# Sequence changes in a minibinder against a Limosilactobacillus CSD domain-containing protein

The starting design is an 81-residue minibinder that lays two helices across the β-sheet of a Limosilactobacillus CSD domain-containing protein. The target sequence may represent one domain of that protein.

Target sequence: MNKMIGTVKNYDAAKGWGFITIKDEGDVFVHSRGIEKSSRRFMRPGAKVQLVVIPGARSKQAAHVRVIQ

Starting design: SIDEKEVKFVLKDALKSFLEQKVKLTAKNIKTALDFAIDEFGEKIGKTYDLEFDPKTFSATVFELDKNGKPIDSVIIDLNQ

Modelled complex:
Amino acid sequence: MNKMIGTVKNYDAAKGWGFITIKDEGDVFVHSRGIEKSSRRFMRPGAKVQLVVIPGARSKQAAHVRVIQ
Amino acid sequence: SIDEKEVKFVLKDALKSFLEQKVKLTAKNIKTALDFAIDEFGEKIGKTYDLEFDPKTFSATVFELDKNGKPIDSVIIDLNQ
């Protein structure tokens, strides 16, 4: 799978979801289940992430999301 | 049948985080968030829904589906209120 780089657009920790902006892909949905557990607390607007894009129930979503320092 | 008040609460609650963070919302992002919210709610109560979002009126048409995916009820939810 091809790892991509994105920037967190927003993330609601209470709800456990948000969006990641990826160049040439637009905004991609992310649920907390798609975020590596150690990275969840670092999900905030502007954070840089490494991820893959996979099919979701209705639209593509982010998976294997890791916040990169 | 569709519990209009509960569905409205679910959908408005899903959008609340965008408003609080002043995130620029596209019609596509709103549709995605609403789809996730109604699917999660449906799974919780054993029902299946479909949803169409109208950005012009800021409303959602919610369809309750039977086990074959056929619409059996619908309601229009005003998300402005």

All structures and binding outcomes here are computed predictions, not measurements.

Binder F18 on helix 1 and T32, A33 and F36 on helix 2 cover an aromatic patch formed by target W17, F19, F29 and H31. Around it, binder D13 pairs with target K15, and binder S17 and N29 hydrogen-bond to target D12 and D27, respectively. Binder D35, D39, Y49 and D50 gather around R58 in a target loop. Each design is made from, and compared with, the best so far, called the incumbent.

## D39E

D39E is predicted to diminish binding greatly. The original aspartate on helix 2 rests against target R58 and forms a salt bridge with it. Glutamate keeps the charge but adds a methylene, and the complex can no longer be modelled reliably. The site may therefore depend on the carboxylate's exact reach. The starting design remains the incumbent.

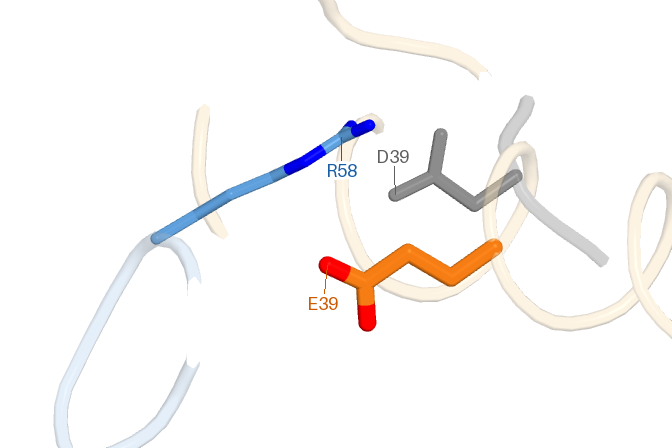
D39E beside target R58, with the old side chain in gray, the new one in orange and the target in blue. Dashes in these pictures mark polar contacts in a single prediction; the text follows the consensus of the predictions, so the two can differ.

## T32I/A33I

With T32I/A33I on helix 2, the binder is predicted to bind much more tightly. I32 keeps the threonine's contacts with target F19 and F29, while I33 reaches target F19 as well as the W17 that alanine touched. Larger nonpolar side chains plausibly cover these exposed rings more fully, although the share due to each change is unknown. This design becomes the incumbent.

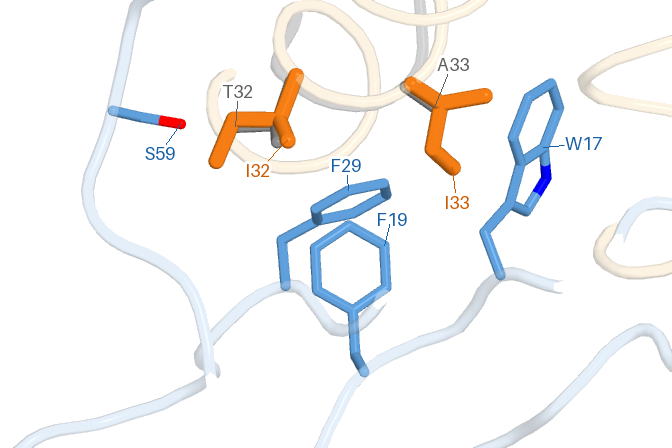
T32I/A33I with target W17, F19, F29 and S59.

## S17G

S17G is computed to be favorable and is carried forward. The serine on helix 1 lay against target D12 and hydrogen-bonded to it, whereas glycine only grazes it. The backbone hydrogen bond from binder K24 to target K9 also disappears. These losses do not explain the gain; one possibility is that removing the side chain lets the helix settle better.

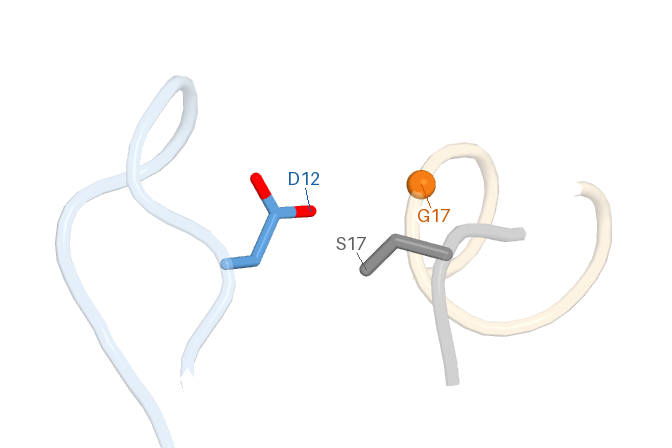
S17G next to target D12.

## Q21K/Y49F

Q21K/Y49F leaves the modelled interaction essentially unchanged, and neither change is kept. Binder Q21, which initially bonded to the backbone of target Y11, has no persistent partner in the incumbent, and lysine finds none either. Binder residue 49 bonds to target R58 through a backbone hydrogen bond, which survives removal of the tyrosine hydroxyl.

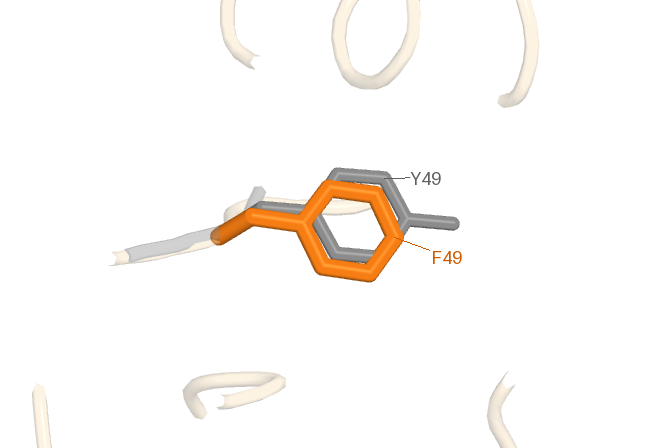
Y49F, with no target residue near enough to be shown.

## G17Y/D50E

The modelled interaction gets weaker with G17Y/D50E, so the incumbent stands. Where glycine hardly met the target, tyrosine lies against target Y11 and D12 and hydrogen-bonds to the Y11 backbone. Binder E50 retains the salt bridge to target R58. Meanwhile binder F18 exchanges its contact with target Y11 for one with G18. Either crowding near F18 or the longer acid could outweigh the added contacts.

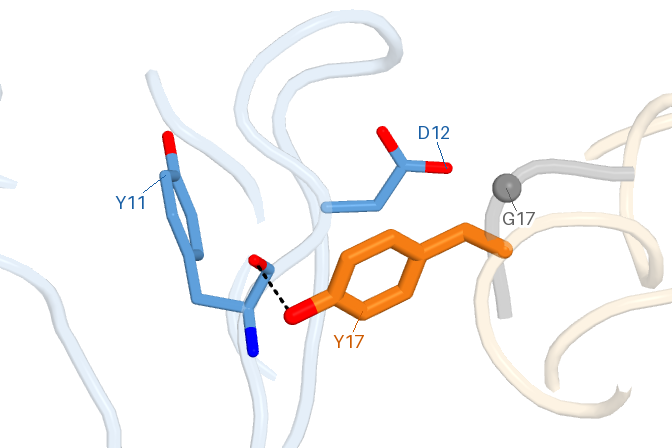
G17Y with target Y11 and D12.

## F9Y/T61K

F9Y/T61K is predicted to boost binding, and both changes join the incumbent. Neither binder position, on helix 1 and strand 2 respectively, engages the target consistently before or after, so the contacts offer no explanation. An indirect effect on the binder's fold or charge is possible, but cannot be assigned to either change.

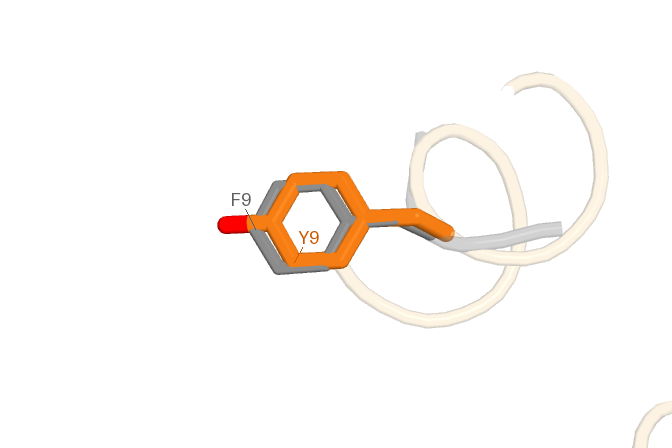
F9Y, which has no target residue within drawing distance.

## F18W/I32M

F18W/I32M is computed to be strongly unfavorable and is not retained. In the incumbent, F18 nestles among target N10, Y11, D12 and W17, and I32 covers target F19 and F29. The new design has no dependable placement on the target. The indole may be too large for the phenylalanine's site, or flexible methionine may fit less well than branched isoleucine.

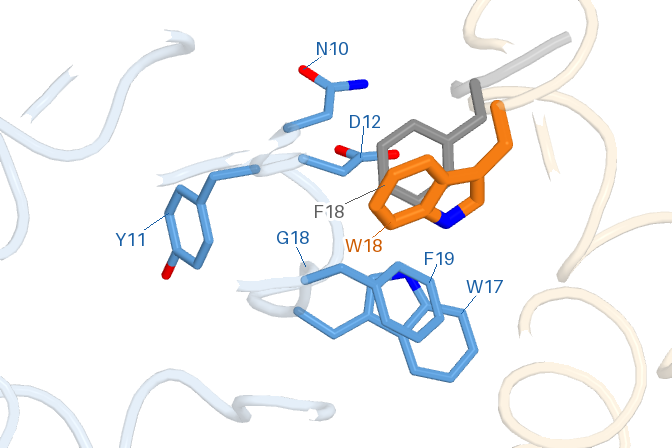
F18W among target N10, Y11, D12, W17, G18 and F19.

## G17L/F18Y

The G17L/F18Y design is predicted to bind far more weakly and is set aside. Leucine makes fuller contact with target D12 than glycine did, but binder Y18 holds none of the phenylalanine's contacts with target N10, Y11, D12 and W17. Losing that anchor is the likely cost. It could follow from a hydroxyl that is hard to bury, from the neighboring leucine's bulk, or from both.

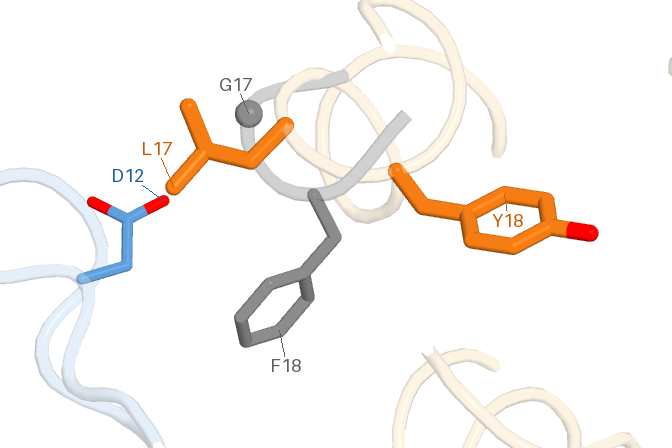
G17L/F18Y near target D12, with the old binder superimposed on the new pose.

## L25A/D50N

L25A/D50N is predicted to diminish binding sharply, leaving the incumbent in place. Alanine gives up the light contact between binder L25 and target N10, and neutral N50 offers target R58 a hydrogen bond instead of a salt bridge. Binder D39 also stops resting against R58. Binder F18 trades target Y11 and D12 for F19, and binder V23 gains target K9. Poorer charge pairing at R58 is a plausible cause, though the loop change may contribute.

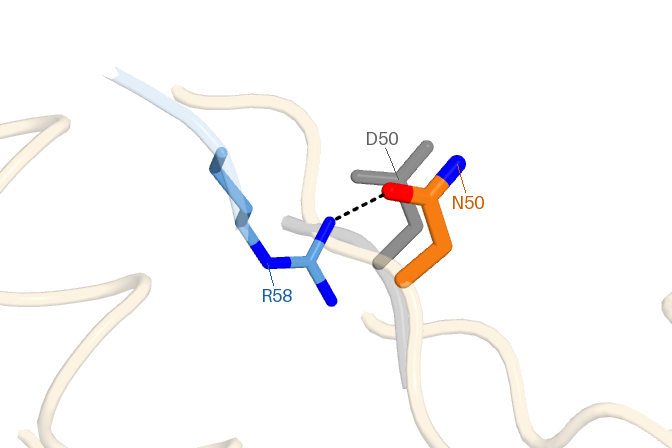
D50N beside target R58.

## F18V/I32K

With F18V/I32K, the modelled interaction gets much weaker, and the pair is dropped. Of the phenylalanine's target partners, the short valine only brushes W17. Lysine keeps target F19 and bonds to the backbone of target D27, but loses target F29. Both changes probably leave the target's rings less well covered. New contacts from binder L25 to target F19 and from binder D35, a salt bridge, to target R58 do not compensate.

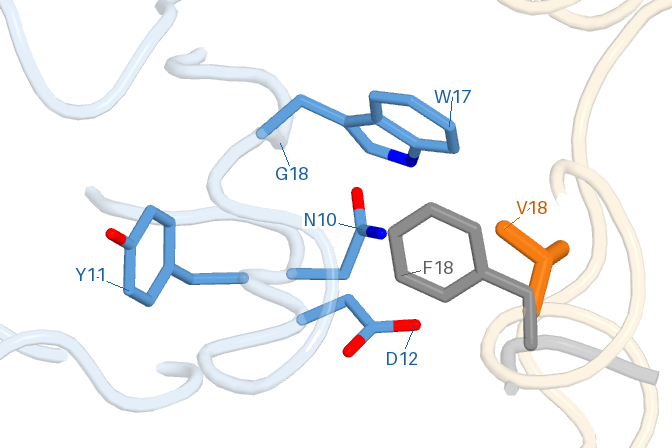
F18V with target N10, Y11, D12, W17 and G18.

## A14M/F36K

A14M/F36K is computed to be highly unfavorable, and the incumbent is unchanged. Methionine keeps the alanine's contact with target W17 and adds target K15. Lysine still lies along target W17 and F29 but lacks the phenylalanine's contact with H31. Binder I33 loses target W17, binder F18 shifts from target Y11 to G18, and binder V23 gains target K9. A charged, flexible chain is probably a poor substitute for a ring here, and methionine may also crowd W17.

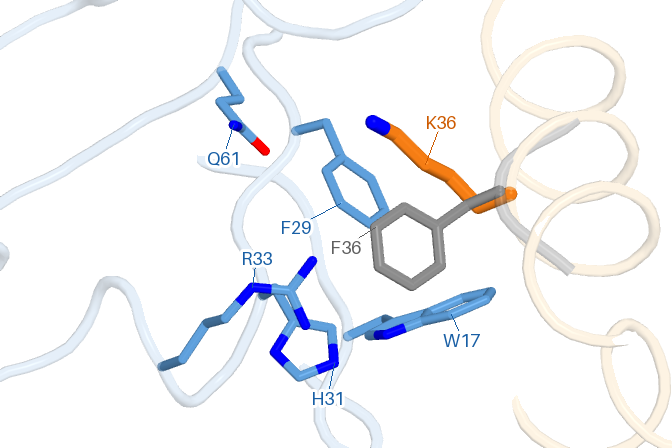
F36K with target W17, F29, H31, R33 and Q61.

## N29R/E40Q

The N29R/E40Q design is predicted to bind much more weakly and is discarded. Binder N29 touched target F19 and hydrogen-bonded to D27. Arginine contacts both and forms a salt bridge with D27, but brings its positive charge close to target K9. Binder Q40 skims target W17 and H31, where glutamate had no lasting contact. Binder F18 loses target Y11, while binder D35 gains a salt bridge to target R58. Repulsion or bulk at position 29 may outweigh the new ion pairs.

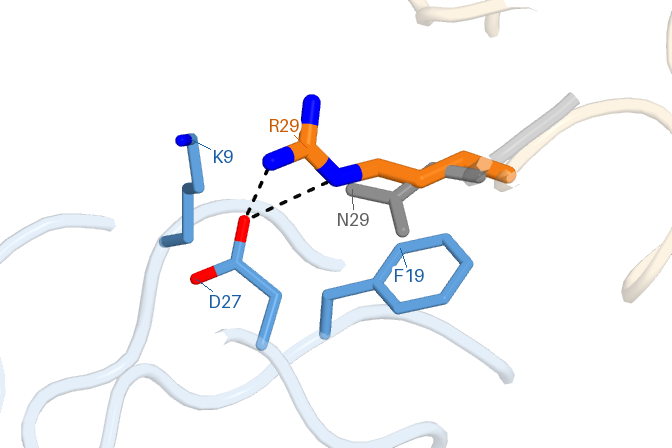
N29R with target K9, F19 and D27.

## V23N/T48K

V23N/T48K is predicted to diminish binding and is not adopted. In the binder loop, asparagine sits against target N10 as valine did, and binder position 48 stays out of regular contact. Binder F18 adds a contact with target G18. These small differences give no clear account of the decline.

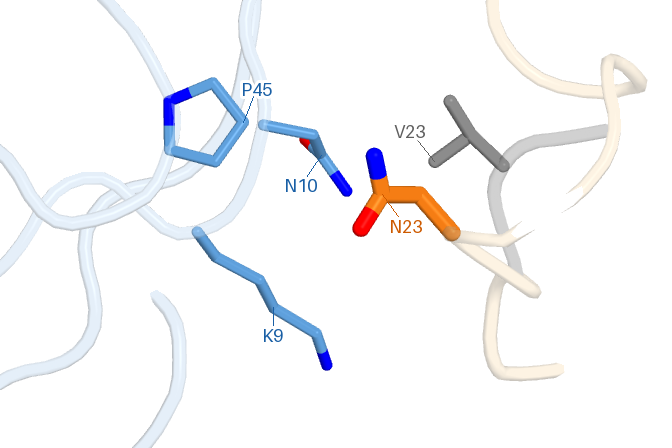
V23N with target K9, N10 and P45.

## I33Y

I33Y makes the modelled interaction far weaker, so isoleucine stays. Binder I33 spans target W17 and F19, whereas the tyrosine design yields no trustworthy arrangement of the complex. Since both alanine and isoleucine are accommodated here, the space probably suits an aliphatic group but not a long ring with a polar tip.

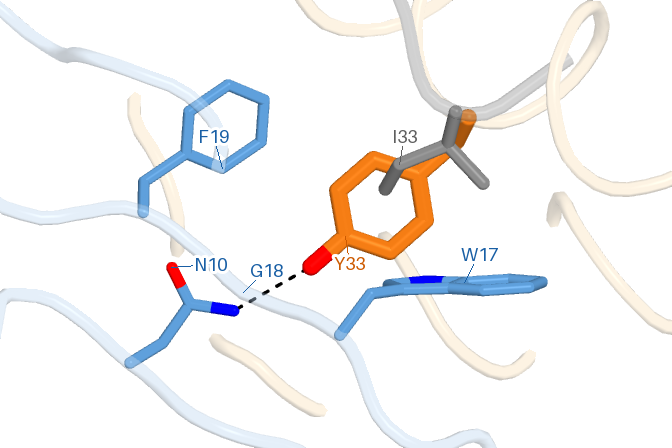
I33Y among target N10, W17, G18 and F19.

## N29D

N29D is computed to be unfavorable and is not carried forward. Aspartate keeps the contact with target F19 and gains a salt bridge to target K9, but replaces the hydrogen bond to target D27 with a close approach of negative charges. This mirrors the arginine design: between K9 and D27, either charge appears to meet repulsion along with attraction.

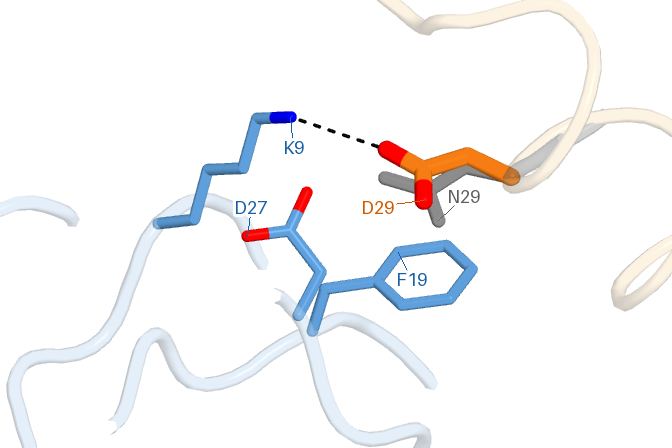
N29D alongside target K9, F19 and D27.

## V23N

With V23N alone, the binder is predicted to bind more weakly, and valine is retained. Asparagine now makes only a glancing contact with target N10. Binder F18 moves from target Y11 to G18, and binder E40 gains a salt bridge to target R33. V23N is thus enough to cause a decline without T48K. Because the N10 contact persisted in that earlier design, valine's nonpolar character or its effect on loop shape may matter more than contact alone.

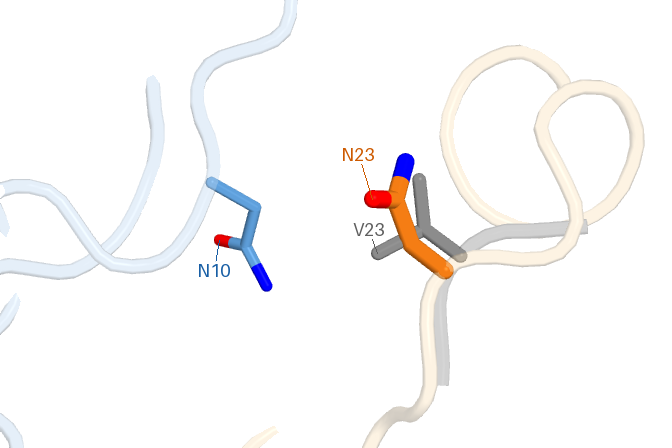
V23N next to target N10.

## A14E/N29M

A14E/N29M is predicted to diminish binding substantially, and the incumbent holds. Glutamate keeps the alanine's contact with target W17 and reaches target K15 without forming a salt bridge. Methionine lies against target K9, F19 and D27 but cannot supply the asparagine's hydrogen bond. Binder F18 loses target Y11, and binder D39 loses its packing against target R58 as binder D35 gains a salt bridge there. The missing hydrogen bond and a charge beside W17 are both plausible costs.

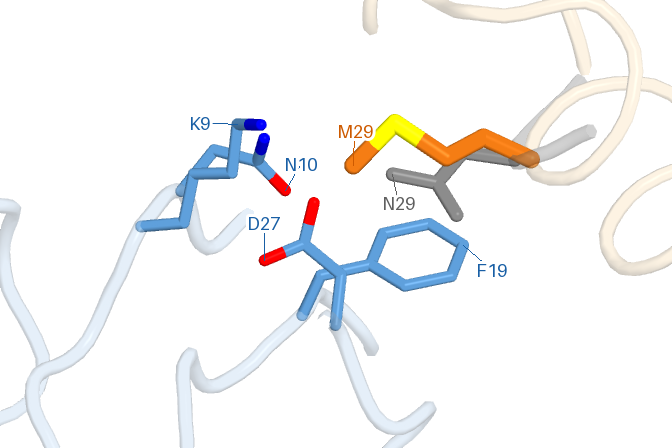
N29M with target K9, N10, F19 and D27.

## The final design

The best design overall is the incumbent established by F9Y/T61K, which carries F9Y/S17G/T32I/A33I/T61K. It is predicted to bind much more tightly than the starting design, and its interface is modelled with confidence.

Final design: SIDEKEVKYVLKDALKGFLEQKVKLTAKNIKIILDFAIDEFGEKIGKTYDLEFDPKTFSAKVFELDKNGKPIDSVIIDLNQ

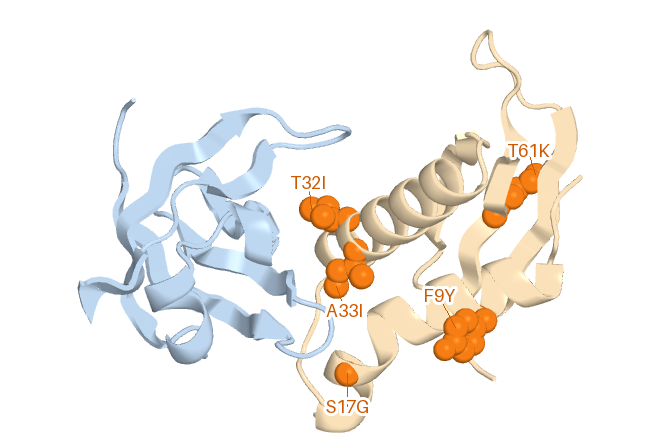
The final complex, with the target in pale blue, the binder in pale orange and side chains that differ from the start as orange spheres.

## What this target wants from a binder

The predictions favor closely fitted nonpolar cover for target W17, F19, F29 and H31. The binder supplies it with phenylalanines at 18 and 36 and isoleucines at 32 and 33. Designs that enlarge or shrink F18, put tyrosine at 33, or introduce lysine at 32 or 36 all fare much worse, although only I33Y is tested alone. Beside this core, the predictions favor glycine at binder position 17, valine at 23 and, less certainly, alanine at 14.

At the polar edges, they favor a neutral hydrogen-bonding side chain at binder position 29, where asparagine sits between the opposite charges of target K9 and D27. Target R58 is best served by aspartate at binder position 39 and probably at 50, together with the backbone hydrogen bond at 49. Binder D13 pairs with target K15 in both the starting and final designs, but is never varied. The predictions argue against lengthening or neutralizing the acids around R58, and against adding bulk or charge merely to gain a contact, since several designs with new salt bridges are still predicted to bind more weakly.